The target is the ECF sigma factor from Myoviridae sp. ctzS633, in a sequence that may be one domain of it: MNIRTDFTAPEVEYFREQCNFTRQQRAIFDLRVSDHSIIEVCDLLHISEATVGREIQKIKHKIVRVL
The starting binder is an antibody Fv with a heavy chain (H:) and a light chain (L:), each numbered sequentially from its first residue: VH: QVQLVQSGAEVKKPGSSVKVSCKASGGSISRLVIGWVRQAPGQGLEWVGSVLSLFDMINYARKFQGRVTITADKSSNIAYMELTSLRFEDTAVYYCARLRVKKGPDDSEGDALWLDVWGQGTTVTVSS VL: QSALTQPPSASGSPGQSVTISCTGTYNDVENLKYVSWYQQHAGKVPKLMIFEDSKRASGVPDRFSGSKSGNTASLTVSGLQAEDEADYYCSSYDSDPYYLVFGGGTKLTVL
Every structure and every effect on binding described here was computed, not observed in an experiment.

The first variant carried one swap, L:D96Q, in the third light-chain loop (CDR-L3). D96 had no steady contact with the target. Introducing the swap was predicted to leave binding about as it was, so the starting binder remained the working design. Q96 found no steady contact either. The swap removed a negative charge, but with no target partner for it, little probably depended on that charge.

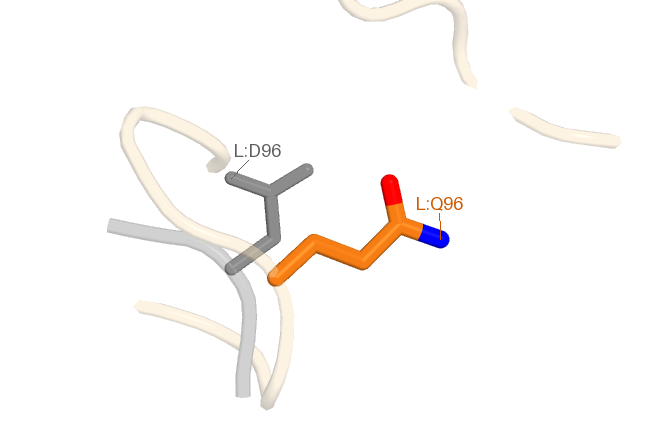
L:D96Q, with no target residue close enough to be drawn; the old side chain is gray and the new one orange, and target residues, where drawn, are blue. Each close-up shows one of several predicted models, with close polar atoms joined by dashes; the text counts only contacts that most of the models share.

The second variant combined H:D56K in CDR-H2, H:D111E in CDR-H3 and L:Y98G in CDR-L3. D56 had no steady partner, D111 formed a salt bridge with the target's R65, and Y98 packed against the target's H61 and V64. Following these swaps, the binder was predicted to bind much less tightly, and the working design stood. The model gave no trustworthy pose, so the new contacts are unknown. Glycine has no side chain to replace the tyrosine ring, which may have contributed, but the three effects cannot be separated.

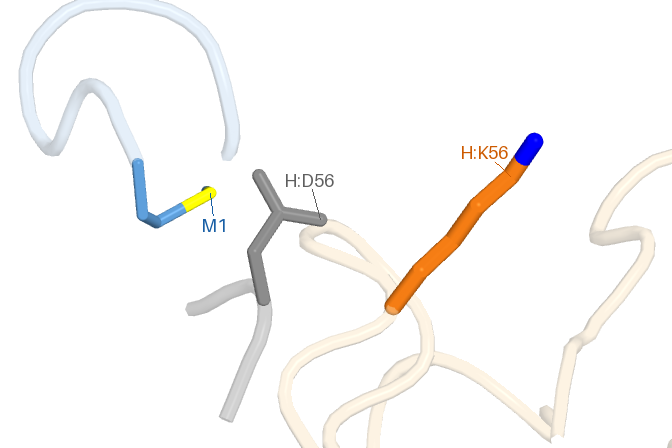
H:D56K laid onto the earlier design's pose, with the target's M1.

The third variant returned to the CDR-H3 aspartate alone, with H:D111Y. D111 still held its salt bridge with the target's R65. With tyrosine there, the binder likely ranked far below the working design, which was kept. No reliable pose came with the prediction. Tyrosine is uncharged at neutral pH and cannot replace that salt bridge, a likely reason for the loss.

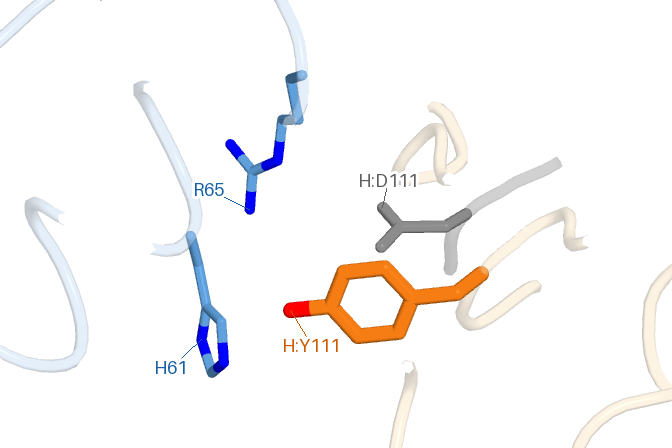
H:D111Y, with the target's H61 and R65.

The fourth variant joined H:F55N in CDR-H2, H:R100Y in CDR-H3 and L:Y98L in CDR-L3. F55 packed against the target's M1, F7, K60, I63 and V64; R100 only grazed L67; Y98 lay against H61 and V64. Introducing the three together was predicted to lower binding greatly, so the working design did not change. The pose was again too uncertain to read. Asparagine is smaller and more polar than phenylalanine and probably suits this largely greasy patch poorly, though no single swap can be blamed.

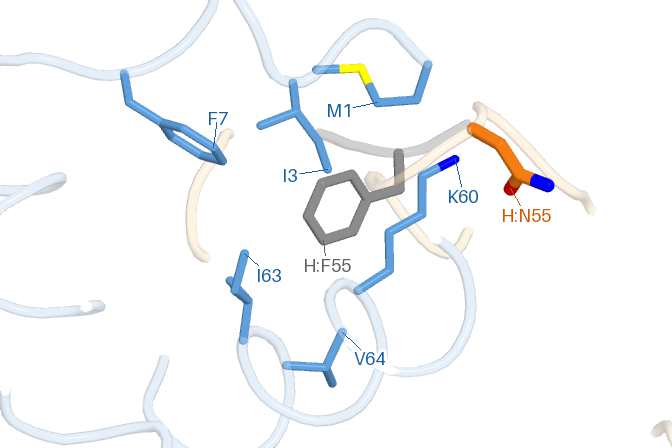
H:F55N laid onto the earlier design's pose, with the target's M1, I3, F7, K60, I63 and V64.

The fifth variant carried H:L54Y and H:F55W, neighbors in CDR-H2, and H:R100L in CDR-H3. L54 packed on the target's F7, F55 covered the five residues just listed, and R100 brushed L67. Following these swaps, the binder was predicted to bind the target much less tightly, and it was set aside. Without a dependable pose, the new contacts cannot be described. Tyrosine and tryptophan are both larger than the residues they replaced, so crowding is possible, but the combination leaves the cause open.

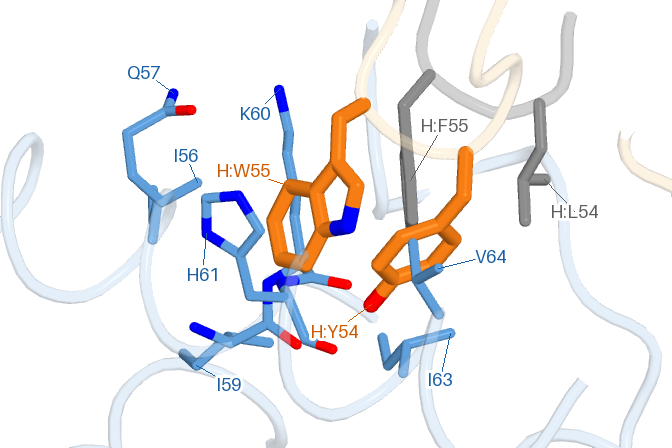
H:L54Y and H:F55W laid onto the earlier design's pose, with target residues including K60, H61, I63 and V64.

The sixth variant brought together H:R31H in CDR-H1, H:L52F in CDR-H2 and H:V101I in CDR-H3. R31 made a hydrogen bond to the backbone of the target's D6 and a salt bridge with E11; L52 packed on L67, and V101 on V64. With all three swaps, the binder likely ranked far below the working design, which stayed in place. No confident arrangement was predicted. Histidine is less reliably charged than arginine, so a weaker hold on E11 may have played a part, alongside two untested size changes.

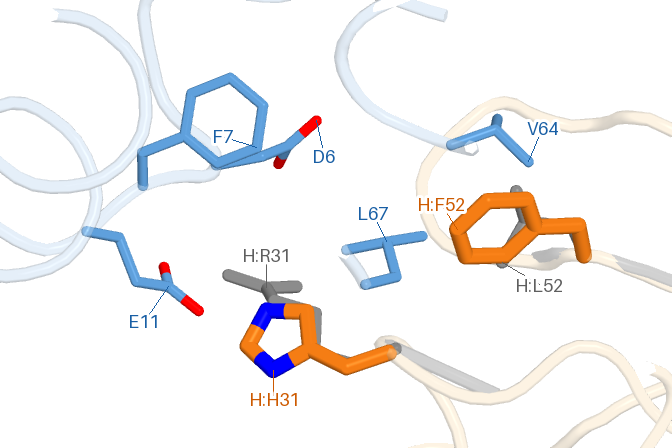
H:R31H and H:L52F laid onto the earlier design's pose, with the target's D6, F7, E11, V64 and L67.

The seventh variant had one swap, H:R100H, in CDR-H3, where R100 made only slight contact with the target's L67. Introducing it was predicted to leave binding roughly intact, and the working design was retained. H100 touched L67 just as lightly, while H:D111 also packed against R65. With so little contact before or after, the side chain here probably contributes little.

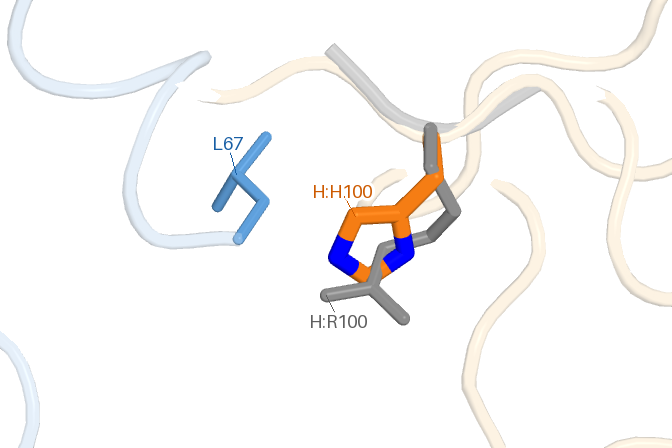
H:R100H, with the target's L67.

The eighth variant placed a side chain where there had been none: H:G110H, in CDR-H3. G110 had no steady contact with the target. Following the swap, the binder was predicted to bind more tightly, and this variant became the working design. H110 itself only skimmed the target's R65. Elsewhere, H:D56 now packed on M1 and H:D111 hydrogen-bonded to H61. Those indirect changes may explain the gain better than the new side chain's own slight contact.

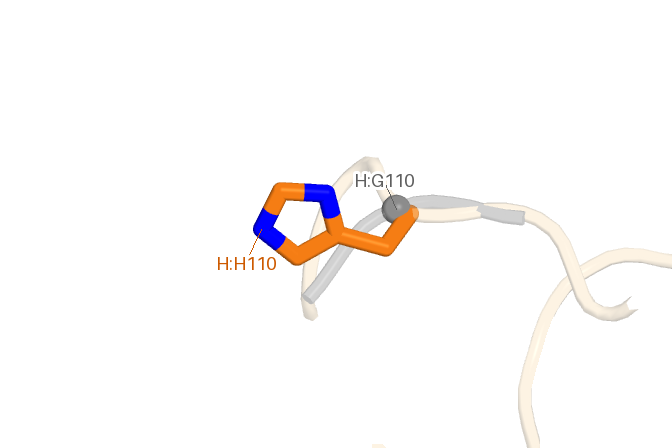
H:G110H, with no target residue close enough to be drawn.

The ninth variant added H:K102R, also in CDR-H3. K102 had barely reached the target's R65. With arginine there, the binder likely ranked above the working design and took its place. R102 formed hydrogen bonds to the backbone of R65 and L67. Both lysine and arginine are positively charged, so the gain probably came from the new hydrogen bonds rather than from charge.

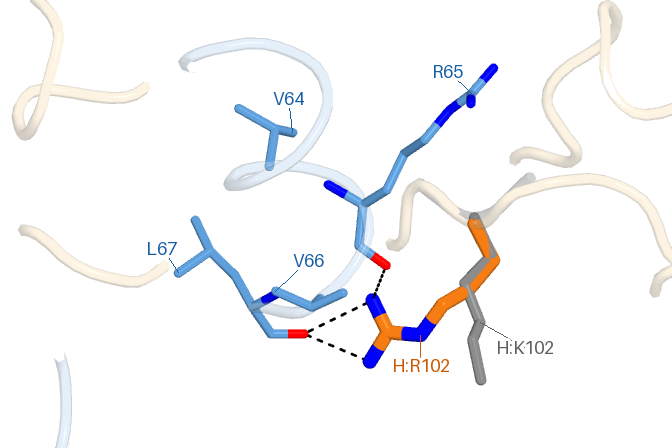
H:K102R, with the target's V64, R65, V66 and L67.

The tenth variant reversed a charge next door, with H:K103E. K103 packed along the target's R65. Introducing glutamate was predicted to lower binding greatly, so the working design was left alone. E103 kept only a marginal contact with R65. Opposite charges might have been expected to help, but with so little contact the lost packing probably counted for more.

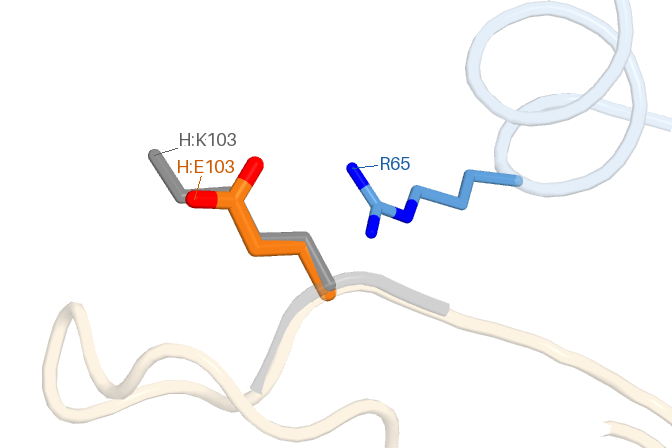
H:K103E, with the target's R65.

The eleventh variant combined H:M57F in CDR-H2 with L:Y93A and L:D96Q in CDR-L3. M57 only lightly touched the target's K60 and V64, and neither light-chain residue had a steady contact. Following these swaps, the binder was predicted to bind more tightly, and all three were carried forward in a new working design. F57 packed on K60, H61 and V64, and H:L52 now packed on V64 too, while A93 and Q96 still touched nothing steadily. The contacts point to the larger aromatic side chain as the likely source, though M57F was not tried alone.

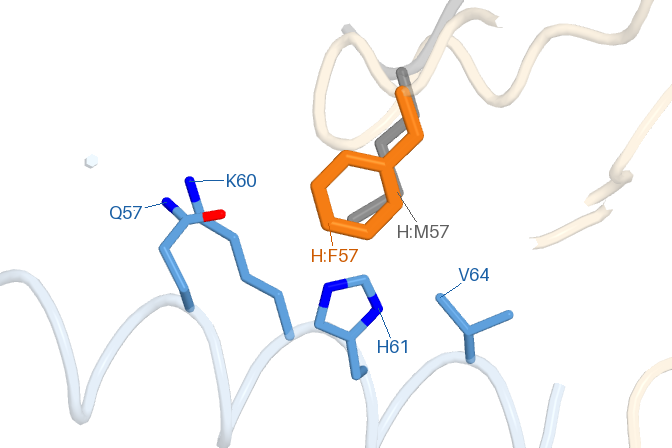
H:M57F, with the target's Q57, K60, H61 and V64.

The twelfth variant tested H:L54F alone in CDR-H2, where L54 packed on the target's F7. With phenylalanine in its place, the binder likely ranked far below the working design, which was kept. Yet F54 still packed on F7. The contacts do not explain the size of this predicted loss.

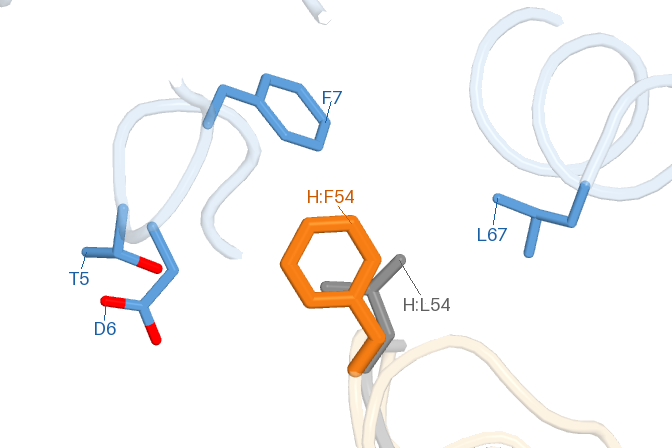
H:L54F, with the target's T5, D6, F7 and L67.

The thirteenth variant carried H:S108N in CDR-H3, at a position without a steady target contact. Introducing the swap was predicted to leave binding about the same, and the working design carried on unchanged. N108 made no steady contact either. One polar, uncharged side chain replaced another away from any partner, so a small effect is unsurprising.

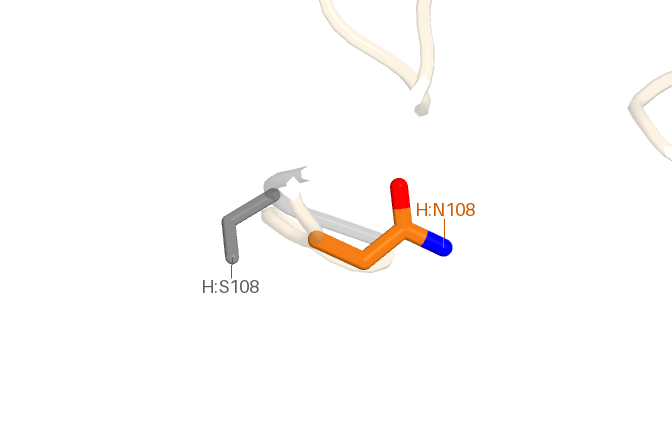
H:S108N, with no target residue close enough to be drawn.

The fourteenth variant isolated CDR-H1 with H:R31L. In the working design, R31 hydrogen-bonded to the backbone of the target's D6, packed on F7 and formed a salt bridge with E11. Following the swap, the binder was predicted to bind less tightly, so R31 was retained. L31 packed on L67 instead. Leucine has no charge or polar group with which to replace the lost salt bridge and hydrogen bond, the probable reason.

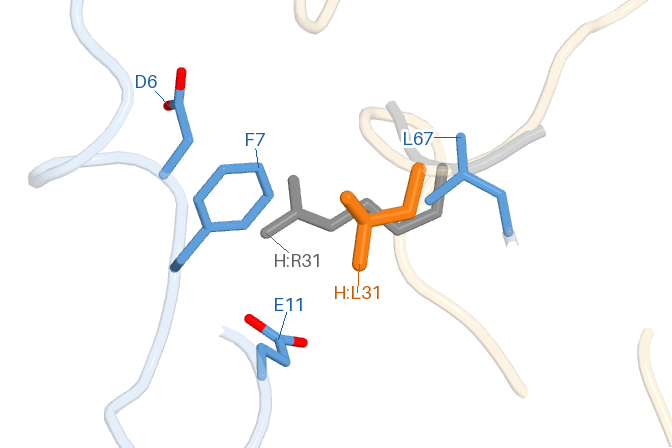
H:R31L, with the target's D6, F7, E11 and L67.

The fifteenth variant tested L:Y98R alone in CDR-L3. Y98 packed on the target's H61 and V64 and hydrogen-bonded to H61. With arginine there, the binder likely ranked below the working design, and tyrosine stayed. R98 made only faint contact with the same two residues. Losing the aromatic ring probably cost most of the packing.

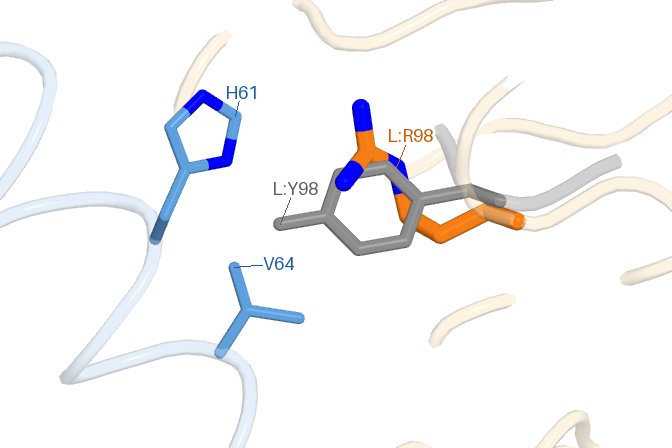
L:Y98R, with the target's H61 and V64.

The sixteenth variant tried H:K103E again, now in a background that included H:M57F, L:Y93A and L:D96Q. K103 still packed on the target's R65. Introducing glutamate this time was predicted to leave binding about intact, and the working design kept its lysine. E103 both packed on R65 and formed a salt bridge with it, while the backbone of H:S108 hydrogen-bonded to R65. The fuller contact may be why the swap was tolerated here and not before.

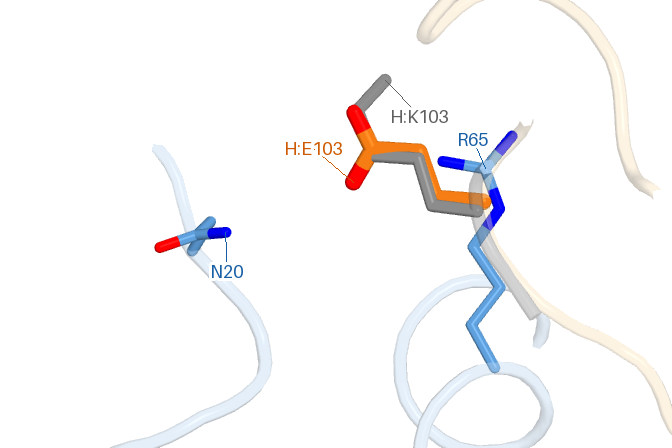
H:K103E in the later background, with the target's N20 and R65.

The seventeenth variant joined H:L52F and H:F55Y in CDR-H2 with H:R100K in CDR-H3. L52 packed on the target's V64 and L67, F55 spanned M1, F7, K60, I63 and V64, and R100 grazed L67. Following the three swaps, the binder was predicted to bind much less tightly, and the working design held. The pose was too uncertain to show new contacts. Tyrosine adds a polar group to a mostly greasy contact and phenylalanine adds bulk, but neither effect was isolated.

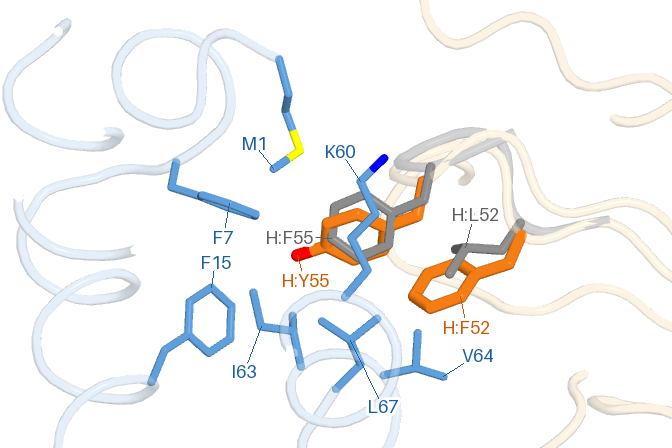
H:L52F and H:F55Y laid onto the earlier design's pose, with target residues including M1, F7, K60, I63, V64 and L67.

The eighteenth variant gave H:R31H a test by itself. R31 again engaged the target's D6, F7 and E11. With histidine, the binder likely ranked below the working design, which was not replaced. H31 kept a hydrogen bond to E11, but the salt bridge and the contacts with D6 and F7 were gone. One remaining polar contact probably could not make up for them.

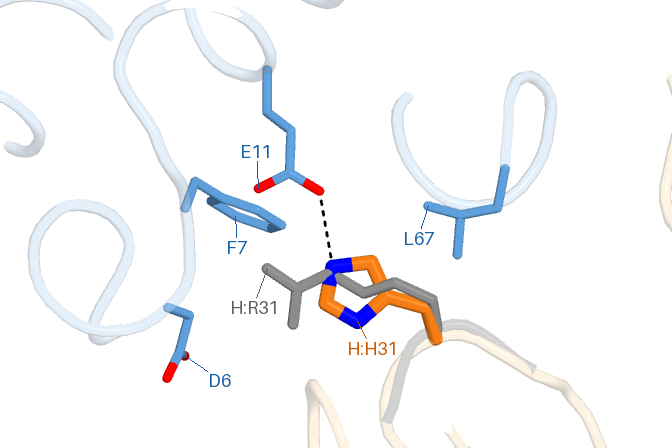
H:R31H, with the target's D6, F7, E11 and L67.

The best design overall was therefore the eleventh variant, which differs from the start by H:G110H, H:K102R, H:M57F, L:Y93A and L:D96Q and is predicted to bind far more tightly than the starting binder: VH: QVQLVQSGAEVKKPGSSVKVSCKASGGSISRLVIGWVRQAPGQGLEWVGSVLSLFDFINYARKFQGRVTITADKSSNIAYMELTSLRFEDTAVYYCARLRVRKGPDDSEHDALWLDVWGQGTTVTVSS VL: QSALTQPPSASGSPGQSVTISCTGTYNDVENLKYVSWYQQHAGKVPKLMIFEDSKRASGVPDRFSGSKSGNTASLTVSGLQAEDEADYYCSSADSQPYYLVFGGGTKLTVL

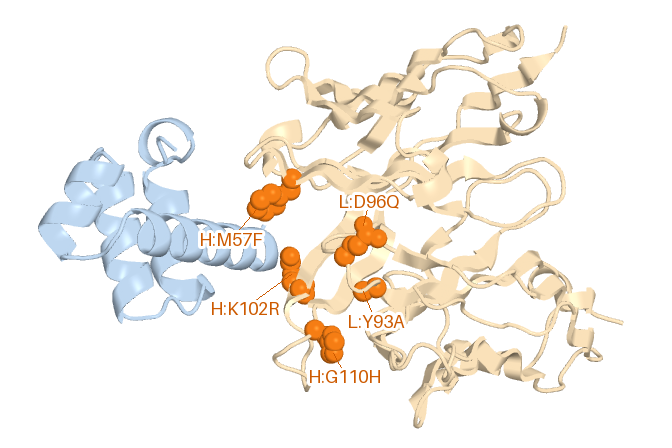
The whole final complex, with the target in pale blue, the binder in pale orange and the side chains that differ from the start as orange spheres.

Taken together, the predictions favor a binder that covers the target's greasy surface and also answers its charges. In CDR-H2, H:L52, H:L54, H:F55 and H:F57 meet a surface that includes M1, F7, V64 and L67. Leucine is favored at 54, where phenylalanine alone was predicted to be costly. Keeping L52 and F55 is the cautious choice, since their replacements did badly only in combinations. An aromatic side chain at 57 looks helpful, with the same caution about credit.

At the charged edges, H:R31 suits D6 and E11, and neither leucine nor histidine replaced it well in the predictions. H:D111 suits R65, and tyrosine there is best avoided. H:R102 adds hydrogen bonds to the target's backbone near its end. At H:103, lysine is the safer choice, because the effect of glutamate depended on the rest of the design. On the light chain, L:Y98 favors an aromatic side chain that can also hydrogen-bond to H61; arginine was a poor substitute.

Positions with little or no contact are more forgiving: H:R100H, H:S108N and L:D96Q each changed little when tried alone. H:G110H is the reminder that such a position can still matter, perhaps by shifting its neighbors. What the predictions advise against is giving up the charge at H:31 or H:111, or assuming that a preserved contact guarantees preserved binding, as H:L54F showed.